Researcher: A lone phenylalanine sits among the lysines and other mostly polar residues of a helical site on our target, an RNA polymerase sigma-70 region 4 domain-containing protein from Eubacteriales Family XII. Incertae Sedis. The binder is an 84-residue miniprotein.

Target: MDPKLMEIVGEKLRLILDEAVFDEQTEKIFKYHYGIDTKRLEPKAISKEIKLSQKKLKLELSRIDNKVFNILKKHDLFNG

Starting binder: MSNLSKKEREKQKKEIDDAISDFLIEIYDFANANGLLVPKENPEVDRILEILSERVRNGEMSIEEMKKELDKLAEVVKEELKKQ

Modelled complex:
Amino acid sequence: MDPKLMEIVGEKLRLILDEAVFDEQTEKIFKYHYGIDTKRLEPKAISKEIKLSQKKLKLELSRIDNKVFNILKKHDLFNG
Amino acid sequence: MSNLSKKEREKQKKEIDDAISDFLIEIYDFANANGLLVPKENPEVDRILEILSERVRNGEMSIEEMKKELDKLAEVVKEELKKQ
Repeated sequence: MDPKLMEIVGEKLRLILDEAVFDEQTEKIFKYHYGIDTKRLEPKAISKEIKLSQKKLKLELSRIDNKVFNILKKHDLFNG
Repeated sequence: MSNLSKKEREKQKKEIDDAISDFLIEIYDFANANGLLVPKENPEVDRILEILSERVRNGEMSIEEMKKELDKLAEVVKEELKKQ
């Protein structure tokens, strides 16, 4: 994971959550993935915690990252 | 119509699941590269994936033929995503 992305996600959390509108399970995965209100977990640990297969979780993480990425780019938060 | 053992069916299921996962990862990689959103749900794609999977289970299509069809589907999906 890009360390700058993690830092920006933490700083812009409210914007991301407001625009992403994650469902409960996806928000939980998002929070474990970015270490929001909890220790950041690697996907394998997230898979055990959420009880998803690693393949399904990997796809969910790709979906989450894609959404976060597009929100941040839409608001020009990668390069000022 | 396959006369596969339980173990062979489990292997076939894994090969099908892996092919689909590779296809979806390709879509997300494309979307990331172009600043595009992939719809949260895509019933039409899901339906096509199910049809291809069933053909492999029925012995009507090999896993390699399924992968070729998934490549064609990926190009269709990418073109649809670009219309955003």

Modeller: Every structure and outcome here is a computed prediction, with no laboratory measurement behind it.

Researcher: The first trial puts lysine in place of Tyr28, in the binder's first helix. Does it bind better?

Modeller: The start has no reliable placement on the target, so the tyrosine has no known partners. Predicted binding is worse, and we keep the start. The variant cannot be placed either, so contacts offer no explanation.

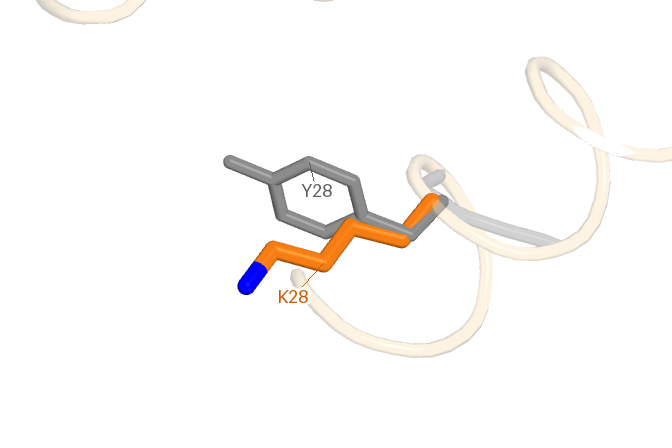
Lysine in place of Tyr28, with the old binder laid onto the new pose, the old side chain gray, the new orange, and no target residue (otherwise blue) near enough to draw. Each close-up shows one of several predicted models, with close polar atoms joined by dashes; the text counts only contacts that most of the models share.

Researcher: With isoleucine in place of Ser21, in the same helix and also without known partners, how does the binder compare?

Modeller: It is predicted to bind far better and becomes the working design. The complex now takes a definite shape, with Ile21 against the target's Lys55, Lys56 and Leu59. Leucine and the carbon stems of the lysines probably offer a greasy patch that isoleucine covers better than a small, polar serine.

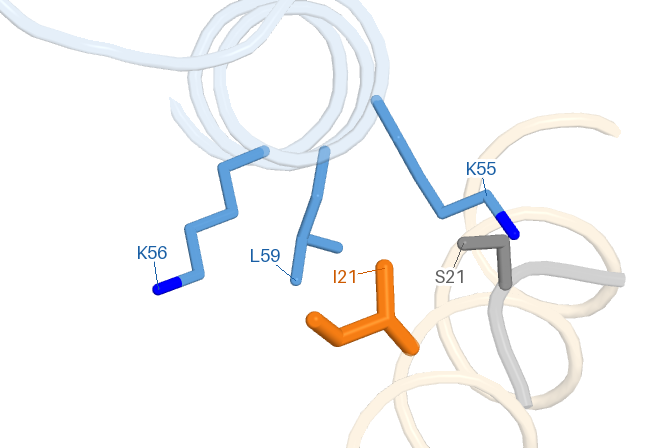
Isoleucine in place of Ser21, with target Lys55, Lys56 and Leu59.

Researcher: Does glutamine in place of Gly35 strengthen or weaken the complex?

Modeller: That loop glycine only grazes the target's Lys73. The mutation is predicted to do neither, so glycine stays. Gln35 hydrogen-bonds through its backbone to Lys73 and rests against target Gly80, while the binder's Asp29 loses its hydrogen bond to target Ser62. Gain and loss may cancel.

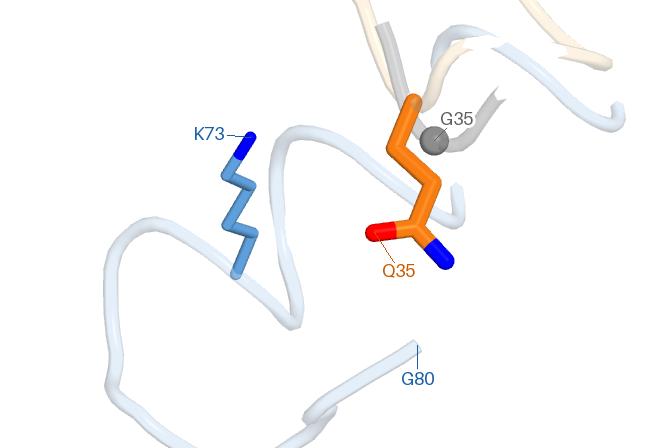
Glutamine in place of Gly35, with target Lys73 and Gly80.

Researcher: Is binding better with glutamate in place of Lys40, a loop residue with no consistent target contact?

Modeller: Yes, predicted binding improves, and the mutation joins Ile21 in the working design. Glu40 forms a salt bridge with the target's Lys67. Swapping a positive charge for a negative one plausibly suits this lysine-rich surface.

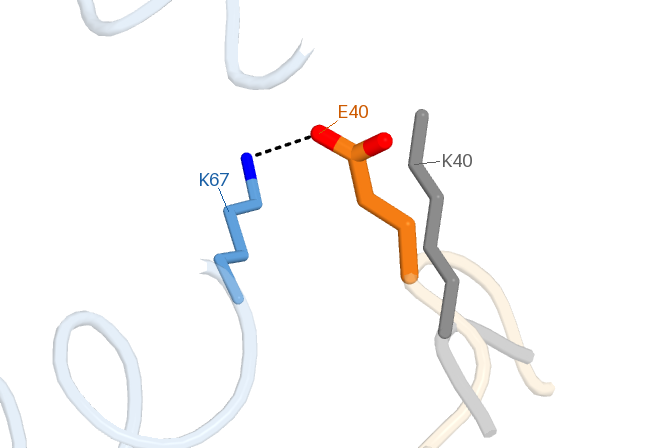
Glutamate in place of Lys40, with target Lys67.

Researcher: How does the binder fare with aspartate in place of Asn32?

Modeller: This helix asparagine hydrogen-bonds to the backbone of target Ser62 and Asn66 and to the Asn66 side chain, and lies against Asn66 and Phe69. Predicted binding is far worse with aspartate, so Asn32 stays. No dependable pose remains. Aspartate has a similar shape but cannot donate hydrogen bonds as the amide does, and its charge may be unwelcome near target Asp65.

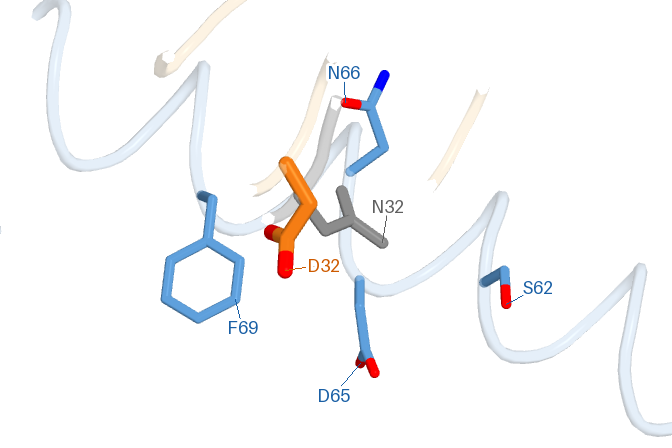
Aspartate in place of Asn32, with target Ser62, Asp65, Asn66 and Phe69.

Researcher: Does valine in place of Asn32, with those same contacts at stake, strengthen or weaken the complex?

Modeller: It greatly weakens the modelled complex and is set aside. Val32 finds no lasting partner, and the binder's Leu36 loses its backbone hydrogen bonds to target Asn66 and Asn70. Both substitutions suggest that the amide is needed, perhaps also to position the following loop.

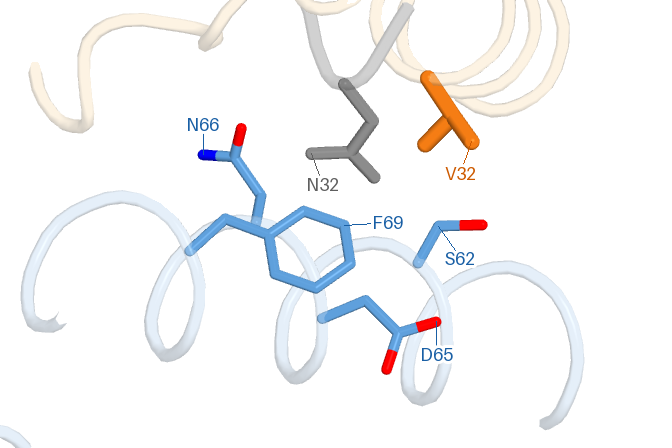
Valine in place of Asn32, with target Ser62, Asp65, Asn66 and Phe69.

Researcher: The binder's Leu37, in the loop, leans on target Asn70. Is binding better with lysine in place of Leu37?

Modeller: No, it is predicted to be about the same, and leucine stays. The lysine also leans on Asn70, so this contact apparently tolerates a charge.

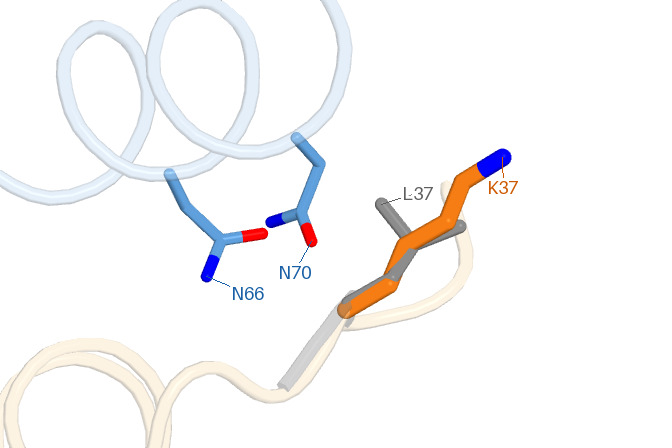
Lysine in place of Leu37, with target Asn66 and Asn70.

Researcher: How does lysine in place of Tyr28 compare when made in the current working design?

Modeller: Here the tyrosine lies across target Leu59, Ser62, Arg63 and Asn66. Predicted binding is far worse, so we keep tyrosine. The variant has no trustworthy pose. It probably suffers from losing the broad ring and from bringing a positive charge near Arg63.

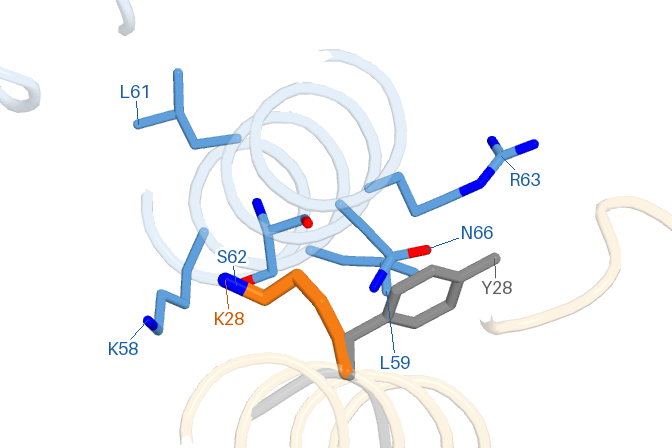
Lysine in place of Tyr28, laid onto the earlier design's pose, with target Lys58, Leu59, Leu61, Ser62, Arg63 and Asn66.

Researcher: Does tryptophan in place of Tyr28, over that same stretch, strengthen or weaken the complex?

Modeller: It weakens the predicted complex and is not kept. Trp28 still meets target Ser62, Arg63 and Asn66, but misses Leu59. An aromatic ring seems to preserve much of the fit, though the larger one may sit less snugly.

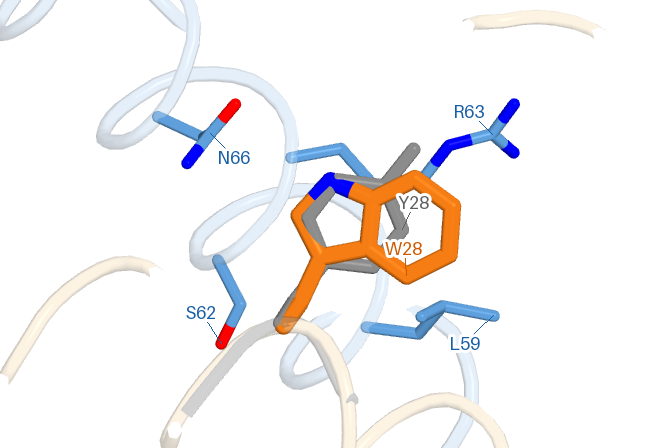
Tryptophan in place of Tyr28, with target Leu59, Ser62, Arg63 and Asn66.

Researcher: Is binding better with glutamine in place of Leu37, the neighbour of target Asn70?

Modeller: No, the prediction is about level, so leucine remains. Glutamine keeps the Asn70 contact, and its amide brings no evident advantage.

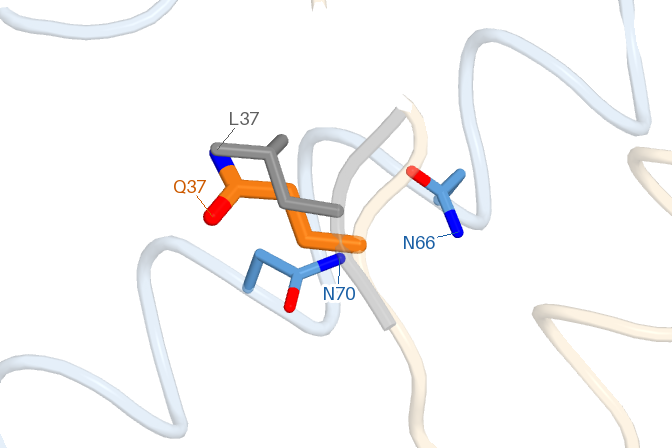
Glutamine in place of Leu37, with target Asn66 and Asn70.

Researcher: With glutamine in place of Tyr28, whose ring spans target Leu59 to Asn66, how does the binder compare?

Modeller: It is expected to bind far worse, and we drop it. Gln28 reaches only Ser62 and Arg63. The binder's Asn32 loses its hydrogen bond to the Asn66 backbone and its contact with Phe69, and Gly35 loses a backbone hydrogen bond to target Lys73. The ring may therefore steady the interface well beyond its own neighbours.

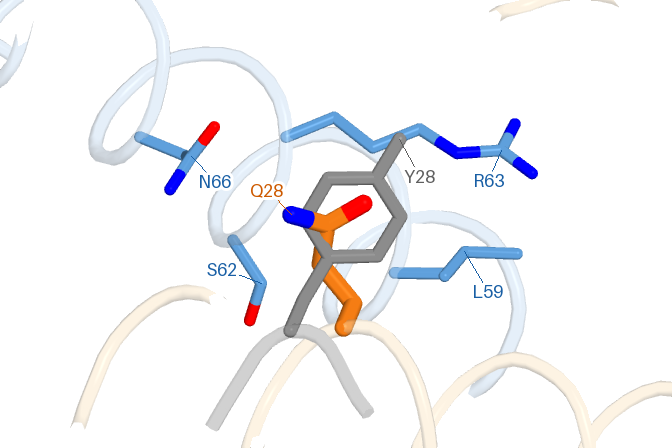
Glutamine in place of Tyr28, with target Leu59, Ser62, Arg63 and Asn66.

Researcher: Tyr28 touches both Leu59 and the positive Arg63 on the target. Does aspartate in place of Tyr28 strengthen or weaken the complex?

Modeller: The prediction is a large weakening, so tyrosine stays. The binder can no longer be placed with confidence. A negative charge apparently cannot make up for the ring's surface, even beside an arginine.

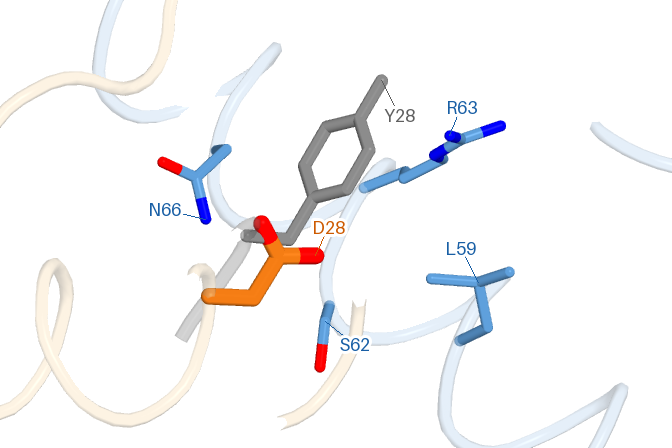
Aspartate in place of Tyr28, with target Leu59, Ser62, Arg63 and Asn66.

Researcher: Is binding better with alanine in place of Ile25, a helix residue nestled against target Lys58 and Leu59?

Modeller: No, it is predicted to be worse, and isoleucine is retained. Ala25 just brushes Leu59, although the binder's Asp18 gains contact with target Lys55. A methyl group is probably too small to fill the space.

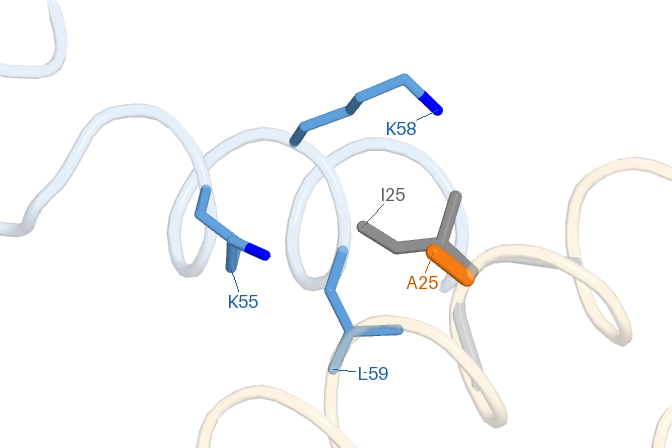
Alanine in place of Ile25, with target Lys55, Lys58 and Leu59.

Researcher: How does the binder compare with serine in place of Tyr28, the ring covering target Leu59, Ser62, Arg63 and Asn66?

Modeller: Its computed binding is far worse, so the working design stands. Ser28 hydrogen-bonds to the backbone and side chain of target Ser62, and the binder's Asn32 gains a bond to Ser62 too. But the binder's Asp29 loses its salt bridge with target Lys58. New hydrogen bonds seem a poor trade for that bridge and the ring's packing.

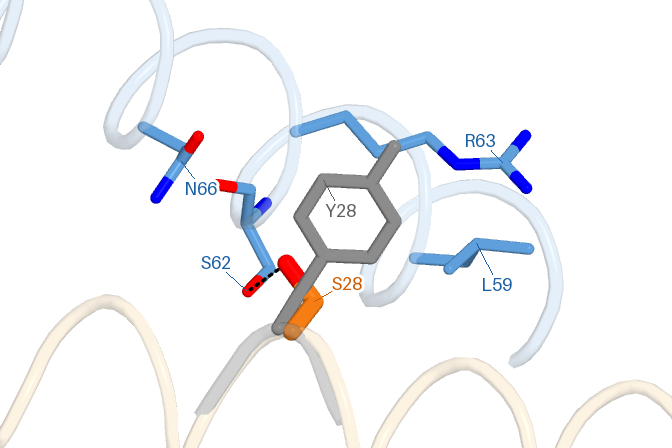
Serine in place of Tyr28, with target Leu59, Ser62, Arg63 and Asn66.

Researcher: Does tyrosine in place of Ala31, a helix residue that skims target Asn66, strengthen or weaken the complex?

Modeller: It sharply weakens the modelled complex, so alanine stays. Tyr31 still only skims Asn66, while the binder's Asn32 loses its bond to the Asn66 backbone and its contact with Phe69. The added bulk may nudge that asparagine out of position.

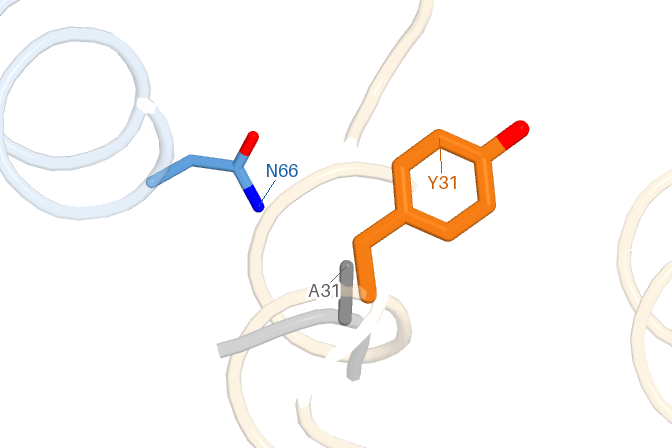
Tyrosine in place of Ala31, with target Asn66.

Researcher: Is binding better with valine in place of Ile25, beside target Lys58 and Leu59?

Modeller: No, about the same by prediction, and we keep isoleucine. Valine holds both contacts, and the binder's Asp18 again meets target Lys55. A branched hydrophobic side chain appears sufficient where alanine falls short.

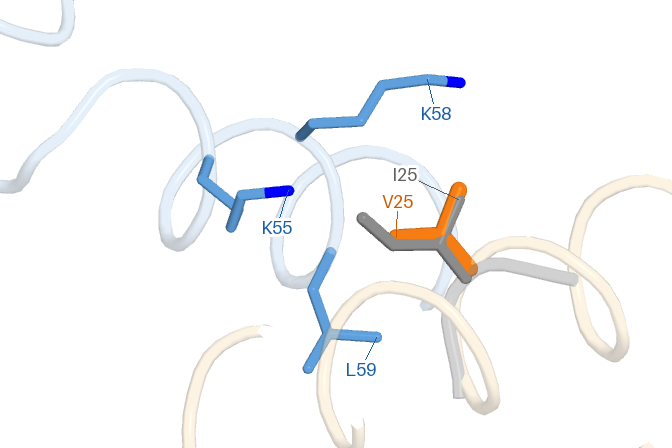
Valine in place of Ile25, with target Lys55, Lys58 and Leu59.

Researcher: How does the binder compare with leucine in place of Glu40, the salt-bridge partner of target Lys67?

Modeller: It is predicted to bind far worse, so glutamate stays. No convincing pose is left. Leucine cannot form the bridge, but the earlier design with Lys40 holds a pose without it, so that loss is an incomplete explanation. A greasy side chain may also suit this charged neighbourhood poorly.

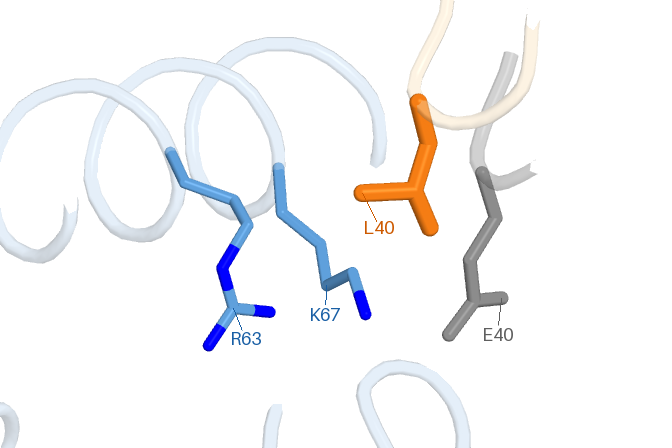
Leucine in place of Glu40, with target Arg63 and Lys67.

Researcher: Does glutamate in place of Leu37, next to target Asn70, strengthen or weaken the complex?

Modeller: Neither, in the prediction, and leucine stays. Glutamate touches Asn70 just as leucine, lysine and glutamine do, suggesting that charge matters little here.

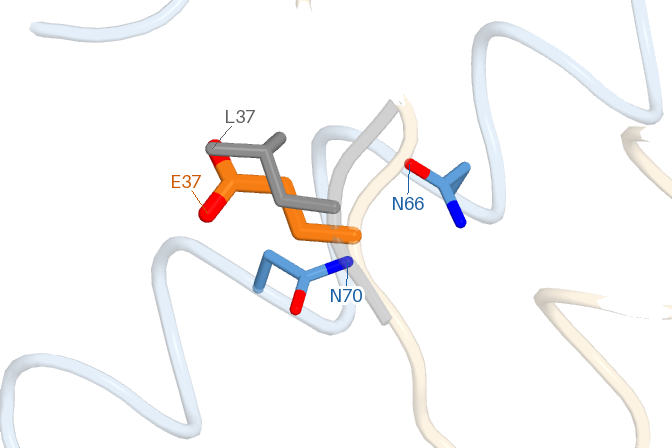
Glutamate in place of Leu37, with target Asn66 and Asn70.

Researcher: Which design is best overall?

Modeller: The one with isoleucine in place of Ser21 and glutamate in place of Lys40. It has a confidently modelled interface and is predicted to bind far better than the start.

Final binder: MSNLSKKEREKQKKEIDDAIIDFLIEIYDFANANGLLVPEENPEVDRILEILSERVRNGEMSIEEMKKELDKLAEVVKEELKKQ

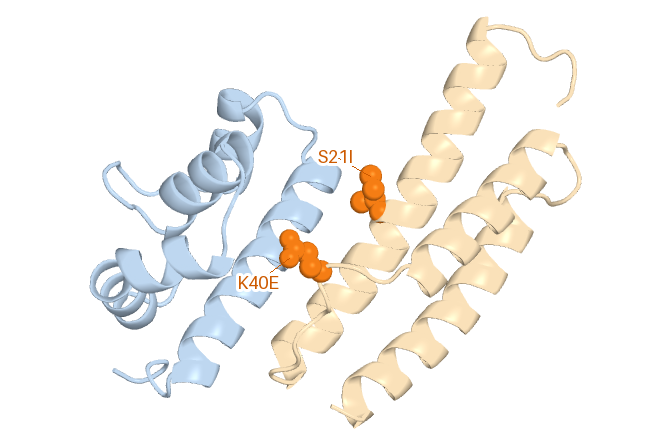
The whole final complex, with the target pale blue, the binder pale orange and the side chains that differ from the start as orange spheres.

Researcher: What does this target want from a binder?

Modeller: The predictions favor hydrophobic cover around the target's Leu59, supplied by the binder's Ile21, Leu24 and Ile25, with valine acceptable at 25. They favor tyrosine at 28, stretching from Leu59 to Asn66, and asparagine at 32, hydrogen-bonding to Ser62 and Asn66 beside Phe69.

Acidic binder residues meet the target's lysines: Asp22 with Lys55, Asp29 with Lys58 and Glu40 with Lys67, though only position 40 is tested directly. The binder's loop adds backbone hydrogen bonds from Gly35, Leu36 and Val38 to the target's Asn66, Asn70 and Lys73, and position 37 accepts varied side chains.

The predictions argue against replacing Tyr28, especially with a nonaromatic residue, and against losing the amide at 32, shrinking 25 to alanine, putting a bulky ring at 31, or using lysine or leucine at 40.